# Mutating a minibinder against a Rep protein

The target is a Rep protein from Pseudomonadota, possibly a single domain of it, and the binder is a 93-residue minibinder.

Target sequence: MRTEYLTHKGTENILHAIDYAKYIGYNLNTFVTITFDKCFKLNADEIFIKIRESYRRWLTNACSRKNLPKCKPYWLFVFENPHGFTHVHWLVHVPIELEKEFKRKVPKWVKKRKDNVFKHSIDIRQVNIYTDKVLANYLVKGVTPKSIDYFNLQKYAAYQGWFRGRRSMVSHALSLKARRKAAFKASRDRHKWAKRHPELAARYRKPSWYDLKKTVPQVSGLKTFPYQKQFRGKLKRSSAPRRRYCVYRTRRTAA

Starting design: MTKEEAIKKLEKYSEALDKEPDKEVIKEALDFVEEVLKKERESKKVEKYKRKLSKFLKAFEKGELDDEDVENLVGWAIAYLKGKDGEFFDEEE

A model of the two together, with the target as the first chain:
Amino acid sequence: MRTEYLTHKGTENILHAIDYAKYIGYNLNTFVTITFDKCFKLNADEIFIKIRESYRRWLTNACSRKNLPKCKPYWLFVFENPHGFTHVHWLVHVPIELEKEFKRKVPKWVKKRKDNVFKHSIDIRQVNIYTDKVLANYLVKGVTPKSIDYFNLQKYAAYQGWFRGRRSMVSHALSLKARRKAAFKASRDRHKWAKRHPELAARYRKPSWYDLKKTVPQVSGLKTFPYQKQFRGKLKRSSAPRRRYCVYRTRRTAA
Amino acid sequence: MTKEEAIKKLEKYSEALDKEPDKEVIKEALDFVEEVLKKERESKKVEKYKRKLSKFLKAFEKGELDDEDVENLVGWAIAYLKGKDGEFFDEEE
């Protein structure tokens, strides 16, 4: 299955899952970007399934070894292909006691698949809970143009290339089904996390303006939207005979 | 060998992640886990563990397990000896 954009539903699912993870106390505190060799472009989703399985097994066994409560896998991801190199943005919960070990393990899981041909193909960063909305907007920058205004993504949205396979997903514990079972509604509940989990609110400090510049990784490139920006500038639509597509001038935007 | 000794040996391996493991020490501790399983009360879970552990011990002896498989096997064994849940590395979804 080949797609050009994140769907409206996929985008909403990601944004609400981030809010829900905080609401239940399992904030997505670790941001991983894996860049795949171009020879693996068509099977990057299959490779990443195995990397996620390594994470799941490791998480359970590491919690047992450290005498920590069992932790379900809480994560989401988005695939992008803006410069001909497929990469995945993976936002994942890692218990604080296990963060250093996780950083050592991810390169091993990737190397096992023999898809790491570049020294800088893996980027792992910690996420400040107070700045996760900036990161959330960055993650969904490949949103379908029809939904940019709905999600207020005008400053972030950029074409991220086509992708074959599952472009985005949230783990079962953060799924729409799980959120409905918990009666979670993002519009009502997104701000309740700090009162529900005061230890999380105390663990992080609110960022300065200077800190906000450091939240979003610089690994991904930016793409100009192909022709979609003209319609948001109130461009009159053509009444010409039906063609397969319309060609418009493109503009470059920063992401 | 005691349960506590087996846990110590397996944890030493897990903590020294970037060193060559002493395969004889790991094998001895895993053989102990296999003996513990053989003495356990029968259940679907115990029989699954017996089959999988025997399979992977044979692969371990032949050098057919990669580092991640060994780490997962050791991690599961530690969890099992502590009476906790562990993930066996070839578990199906």

The binder sits against a lysine- and arginine-rich surface, mainly using helix 4 and the loops on either side. Its Asp66, Glu68, Asp69 and Glu71 form salt bridges with a target cluster of Lys105, Lys108 and Lys112. Further along, its Ile78 packs against target Arg65, and its Glu87 and Glu91 pair with target Arg56.

All structures and binding changes here are computed, not measured. Each variant is compared with the template, the best design so far.

## 1. Glu71 to Tyr and Lys82 to Arg

In helix 4, Glu71 pairs with target Lys105 and Lys108, and Lys82 hydrogen-bonds to the backbone of target Arg65. Could these mutations give the binder a tighter hold?

Result: No, the predicted hold is looser, and no reliable pose emerges. Tyrosine gives up a charge suited to the lysines, a plausible cost, though Arg82 may also contribute.

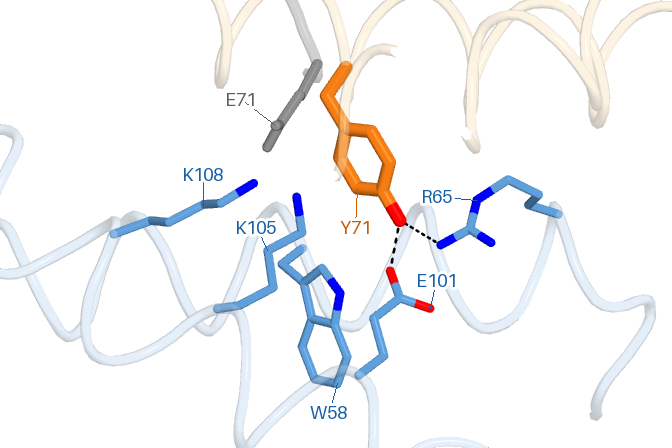
Glu71 to Tyr near target Glu101, Lys105 and Lys108, with the old side chain gray, the new one orange and target residues blue. Only one of the repeated predictions is pictured each time, with dashes for its possible hydrogen bonds; the text goes by what most predictions agree on, which may be fewer bonds.

## 2. Leu17 to Gln and Trp76 to His

Loop residue Leu17 makes a backbone hydrogen bond to target Lys108, while Trp76 in helix 4 grazes target Asn61. Do these mutations make the association less stable?

Result: Yes, the modelled association is much less stable, with no dependable placement. Both mutations replace hydrophobic side chains with polar ones, which might weaken the binder's own packing.

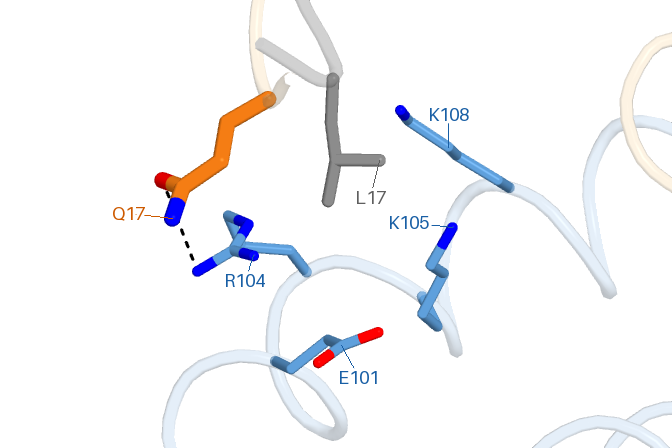
Leu17 to Gln, with target Glu101, Arg104, Lys105 and Lys108.

## 3. Ser14 to Leu, Gly75 to Ser and Gly86 to His

Ser14 in helix 1 brushes target Arg65, Gly75 in helix 4 brushes target Asn61, and loop residue Gly86 lightly touches target Thr60 and Asn61. Are these mutations deleterious to binding?

Result: Yes, they are predicted to be strongly deleterious, and the pose is uncertain. All three add bulk near the target, but no single cause can be picked out.

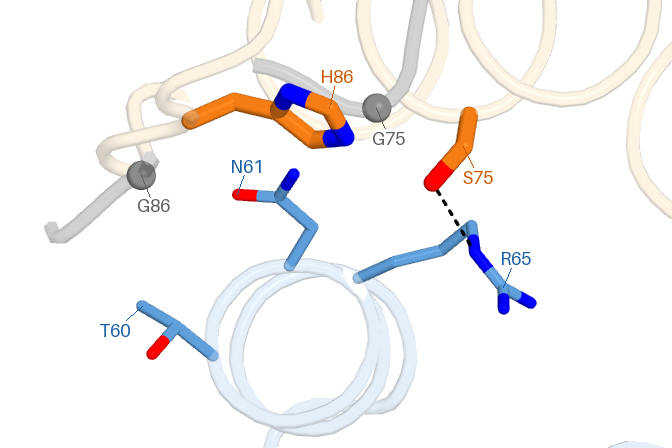
Gly86 to His and Gly75 to Ser, with target Thr60, Asn61 and Arg65.

## 4. Ser14 to Leu, Glu68 to Asp and Gly86 to His

Ser14 and Gly86 make only glancing contacts. Glu68 in helix 4 hydrogen-bonds to target Ser54, and both packs and forms a salt bridge with target Lys112. Could this combination tighten the hold?

Result: No, the computed hold is far looser, without a trustworthy pose. Aspartate keeps the charge but shortens the reach, although its effect is not isolated here.

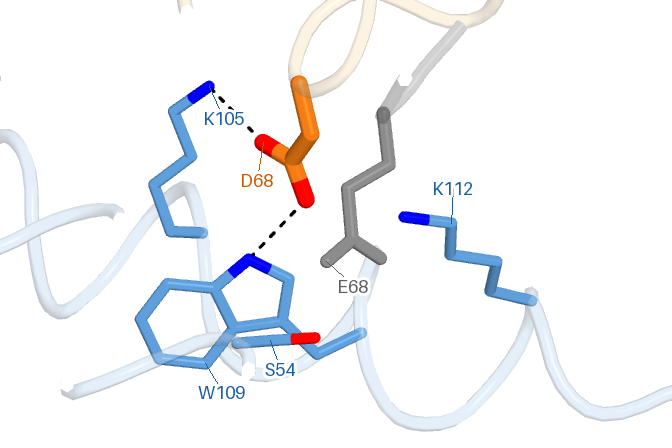
Glu68 to Asp, with target Ser54, Lys105, Trp109 and Lys112.

## 5. Gly75 to Ser

Gly75 lies in helix 4, just touching target Asn61. Does serine alone make the association less stable?

Result: Yes, predicted stability falls sharply, and the binder finds no convincing position. The starting arrangement may leave little room for even a small side chain here.

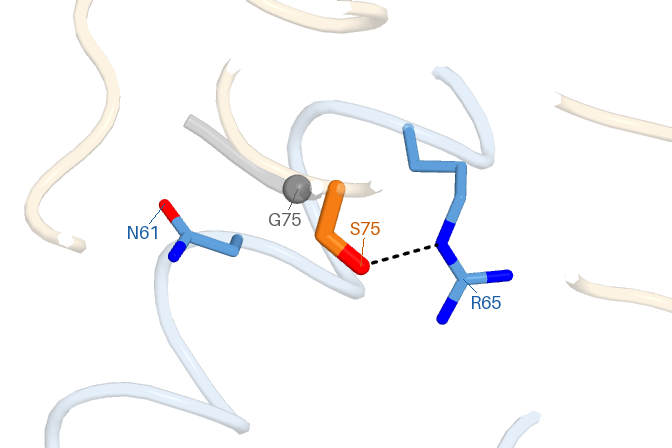
Gly75 to Ser, with target Asn61 and Arg65.

## 6. Glu68 to Asp

Glu68 reaches both Ser54 and Lys112 on the target. Is aspartate alone deleterious to binding?

Result: Yes, it is computed to be highly deleterious, leaving the pose unresolved. In the starting arrangement, a side chain one carbon shorter may be unable to span both partners.

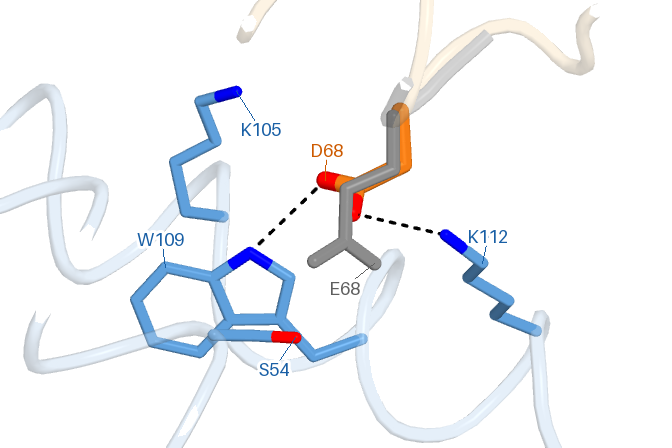
Glu68 to Asp, with target Ser54, Lys105, Trp109 and Lys112.

## 7. Ser14 to Leu, Glu68 to Asp and Gly75 to Ser

Ser14 and Gly75 skim target Arg65 and Asn61 respectively, while Glu68 engages target Ser54 and Lys112. Could these three mutations together give a tighter hold?

Result: Yes, the predicted hold is far tighter, and this variant becomes the template. The pose shifts. Leu14 packs against target Arg65, and Ser75 hydrogen-bonds to it. Asp68 pairs with target Lys105, Lys108 and Lys112, also packing on Lys108. Binder Glu71 gains a salt bridge to target Arg104 but nears the like-charged Glu101, and binder Asn72 bonds to target Lys105. Binder Asp66 loses its bridge to target Lys112, and binder Lys84 and Asp85 leave target Ser64.

Asp68 and Ser75 each fare badly alone, so the gain probably depends on the mutations jointly suiting the new pose.

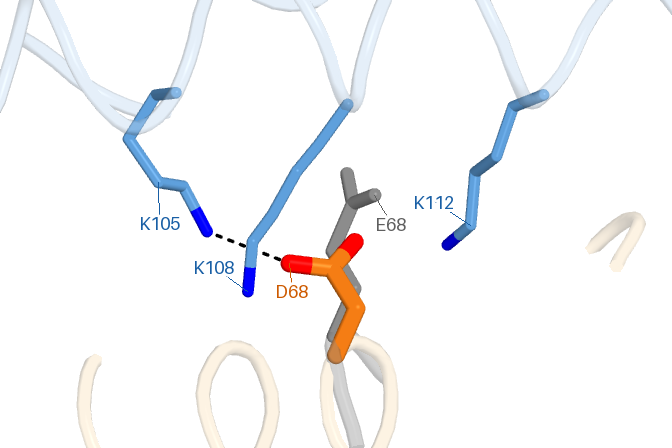
Glu68 to Asp, with target Lys105, Lys108 and Lys112 and the old binder laid onto the new pose.

## 8. Ile78 to Glu

Ile78 in helix 4 packs against target Arg65. Does glutamate here make the association less stable?

Result: Yes, the association is expected to be far less stable, with no reliable pose. An acid beside an arginine looks attractive, but arginine also offers a hydrocarbon stem, and nonpolar packing seems to matter more here.

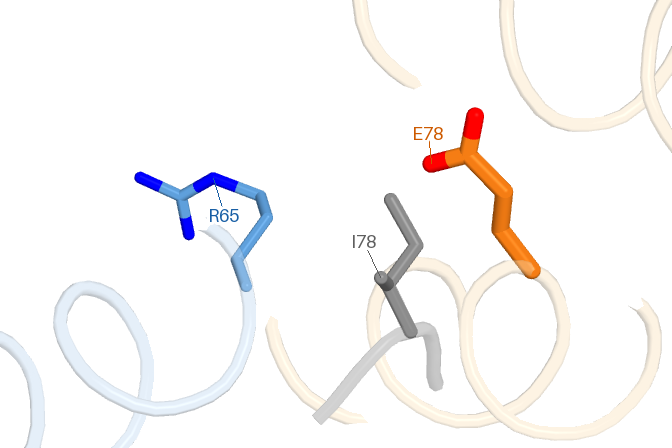
Ile78 to Glu, with target Arg65.

## 9. Phe89 to Pro and Glu93 to Asp

In the C-terminal loop, Phe89 makes a backbone hydrogen bond to target Arg57, while Glu93 has no lasting target contact. Are these mutations deleterious to binding?

Result: No, they are predicted to be advantageous, and both join the template. Pro89 only grazes target Arg57, and Asp93 still has no steady partner. Binder Lys84 and Asp85 return to target Ser64, and Lys84 bonds to target Asn67. Binder Glu71 loses its bridge to target Lys108, and binder Ala79 stops packing on target Asn61. Proline may stiffen the loop helpfully, but neither mutation is tested alone.

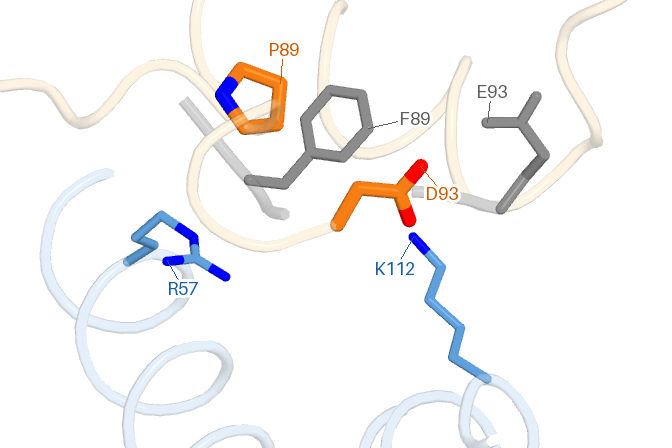
Phe89 to Pro and Glu93 to Asp, with target Arg57 and Lys112.

## 10. Glu11 to Asn and Asp68 to Glu

Glu11 in helix 1 brushes target Arg65. Asp68 now pairs with target Lys105 and Lys112 and packs on Lys108. Could these mutations tighten the hold?

Result: No, the modelled hold is much looser. Asn11 still brushes target Arg65, while Glu68 keeps target Lys105 and Lys108 but loses Lys112. Binder Lys84 also loses its bond to target Asn67. The shifted pose may prefer the shorter acid, though removing the charge at position 11 could also matter.

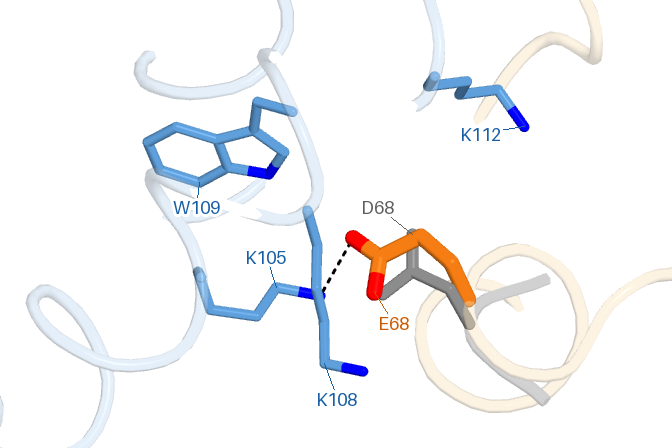
Asp68 to Glu, with target Lys105, Lys108, Trp109 and Lys112.

## 11. Leu17 to Phe

Loop residue Leu17 now makes only slight contact with target Arg104. Does phenylalanine make the association less stable?

Result: Yes, computed stability drops steeply, even though Phe17 packs against target Arg104 and binder Asp66 and Asp67 gain salt bridges to target Lys112 and Lys108. Binder Lys84 loses its bond to target Asn67, but the contacts do not explain so large a drop.

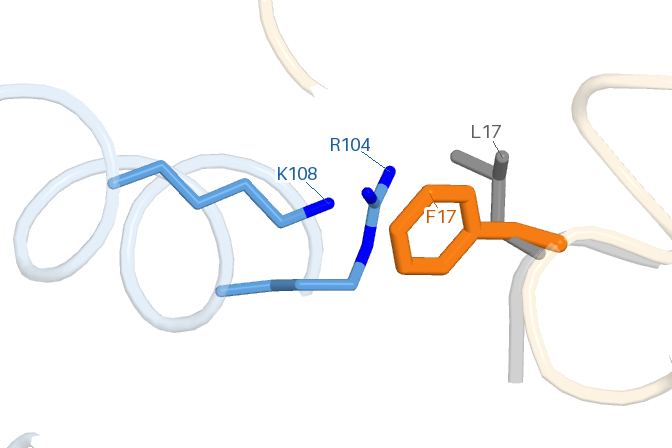
Leu17 to Phe, with target Arg104 and Lys108 and the old binder laid onto the new pose.

## 12. Glu87 to Gln

Loop residue Glu87 pairs with target Arg56, packs on Arg57 and Thr60, and makes a backbone hydrogen bond to Asn61. Is glutamine deleterious to binding?

Result: Yes, it is predicted to be severely deleterious. Gln87 keeps target Arg57 and Asn61 but loses Arg56 and Thr60. Other contacts rearrange, with binder Asp85 losing a salt bridge to target Lys70 and binder Glu71 regaining one to target Lys108. Since glutamine has nearly the same shape, the missing charge is the likely cause.

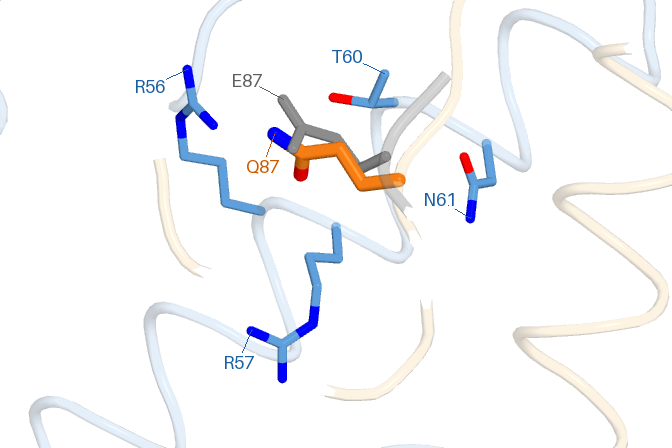
Glu87 to Gln, with target Arg56, Arg57, Thr60 and Asn61.

## 13. Gly86 to His

Loop residue Gly86 lightly touches target Thr60 and Asn61. Could histidine here give a tighter hold?

Result: Yes, the predicted hold is tighter, and His86 joins the template. It touches the same residues just as lightly, and binder Lys84 loses its bond to target Asn67, so contacts do not account for the gain. Replacing glycine may restrain the loop, although the earlier variants carrying His86 show that it does not help enough in every setting.

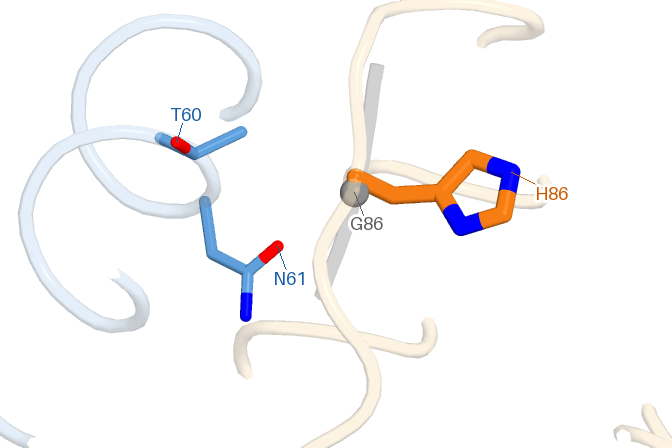
Gly86 to His, with target Thr60 and Asn61.

## 14. Asp68 to Arg and Glu71 to Ile

Asp68 pairs with target Lys105 and packs on Lys108. Glu71 pairs with target Arg104 and Lys105, close to the acidic Glu101. Do these mutations make the association less stable?

Result: Yes, the modelled association is far less stable, with no credible pose. Losing two acids and placing a positive charge among lysines probably outweighs any relief of repulsion from target Glu101.

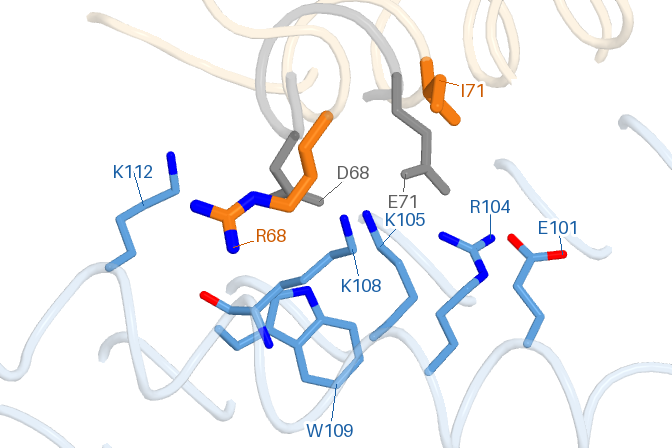
Asp68 to Arg and Glu71 to Ile, with target Glu101, Arg104, Lys105, Lys108, Trp109 and Lys112 and the variant laid onto the template's pose.

## 15. Glu71 to Val, Glu87 to Tyr and Glu91 to Trp

Glu71 pairs with target Arg104 and Lys105, and Glu87 with target Arg56. Loop residue Glu91 hydrogen-bonds to target Ser54 and pairs with Arg113. Are these mutations deleterious to binding?

Result: Yes, they are computed to be strongly deleterious, and no firm pose is found. Nonpolar and aromatic side chains apparently cannot replace these three acids together on so basic a surface.

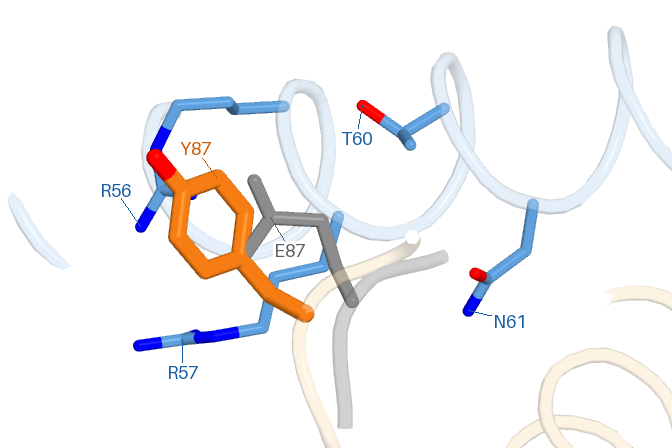
Glu87 to Tyr, with target Arg56, Arg57, Thr60 and Asn61 and the variant laid onto the template's pose.

## What this target wants from a binder

The best design is variant 13, which carries Leu14, Asp68, Ser75, His86, Pro89 and Asp93. It is predicted to bind far better than the starting design, with a confidently modelled interface.

Final design: MTKEEAIKKLEKYLEALDKEPDKEVIKEALDFVEEVLKKERESKKVEKYKRKLSKFLKAFEKGELDDDDVENLVSWAIAYLKGKDHEFPDEED

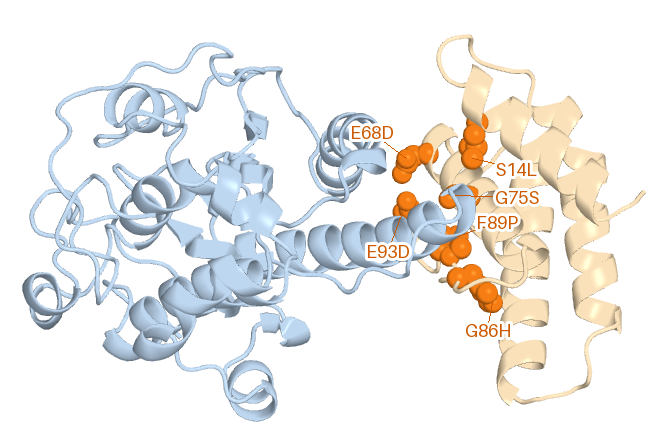
The final complex, with the target pale blue, the binder pale orange and side chains that differ from the start as orange spheres.

The predictions favor acids at both ends of the interface. At one end, binder Asp66, Asp68, Asp69 and Glu71 face target Arg104, Lys105, Lys108 and Lys112. At the other, binder Glu87, Asp90 and Glu91 pair with target Arg56, Arg57 and Arg113 respectively. The evidence for needing a charge is clearest at position 87.

Between them, the favored arrangement surrounds target Arg65 with nonpolar packing from binder Leu14 and Ile78 and hydrogen bonds from binder Ser75 and Lys82. Leu14, Asp68 and Ser75 are best kept as a set. The predictions also favor His86 and the pairing of Pro89 with Asp93, perhaps for loop shape more than direct contact.

They disfavor neutralizing or reversing the interface acids, putting an acid at position 78, and enlarging Leu17 to phenylalanine. Even a conservative mutation needs to be judged in the pose where it will sit.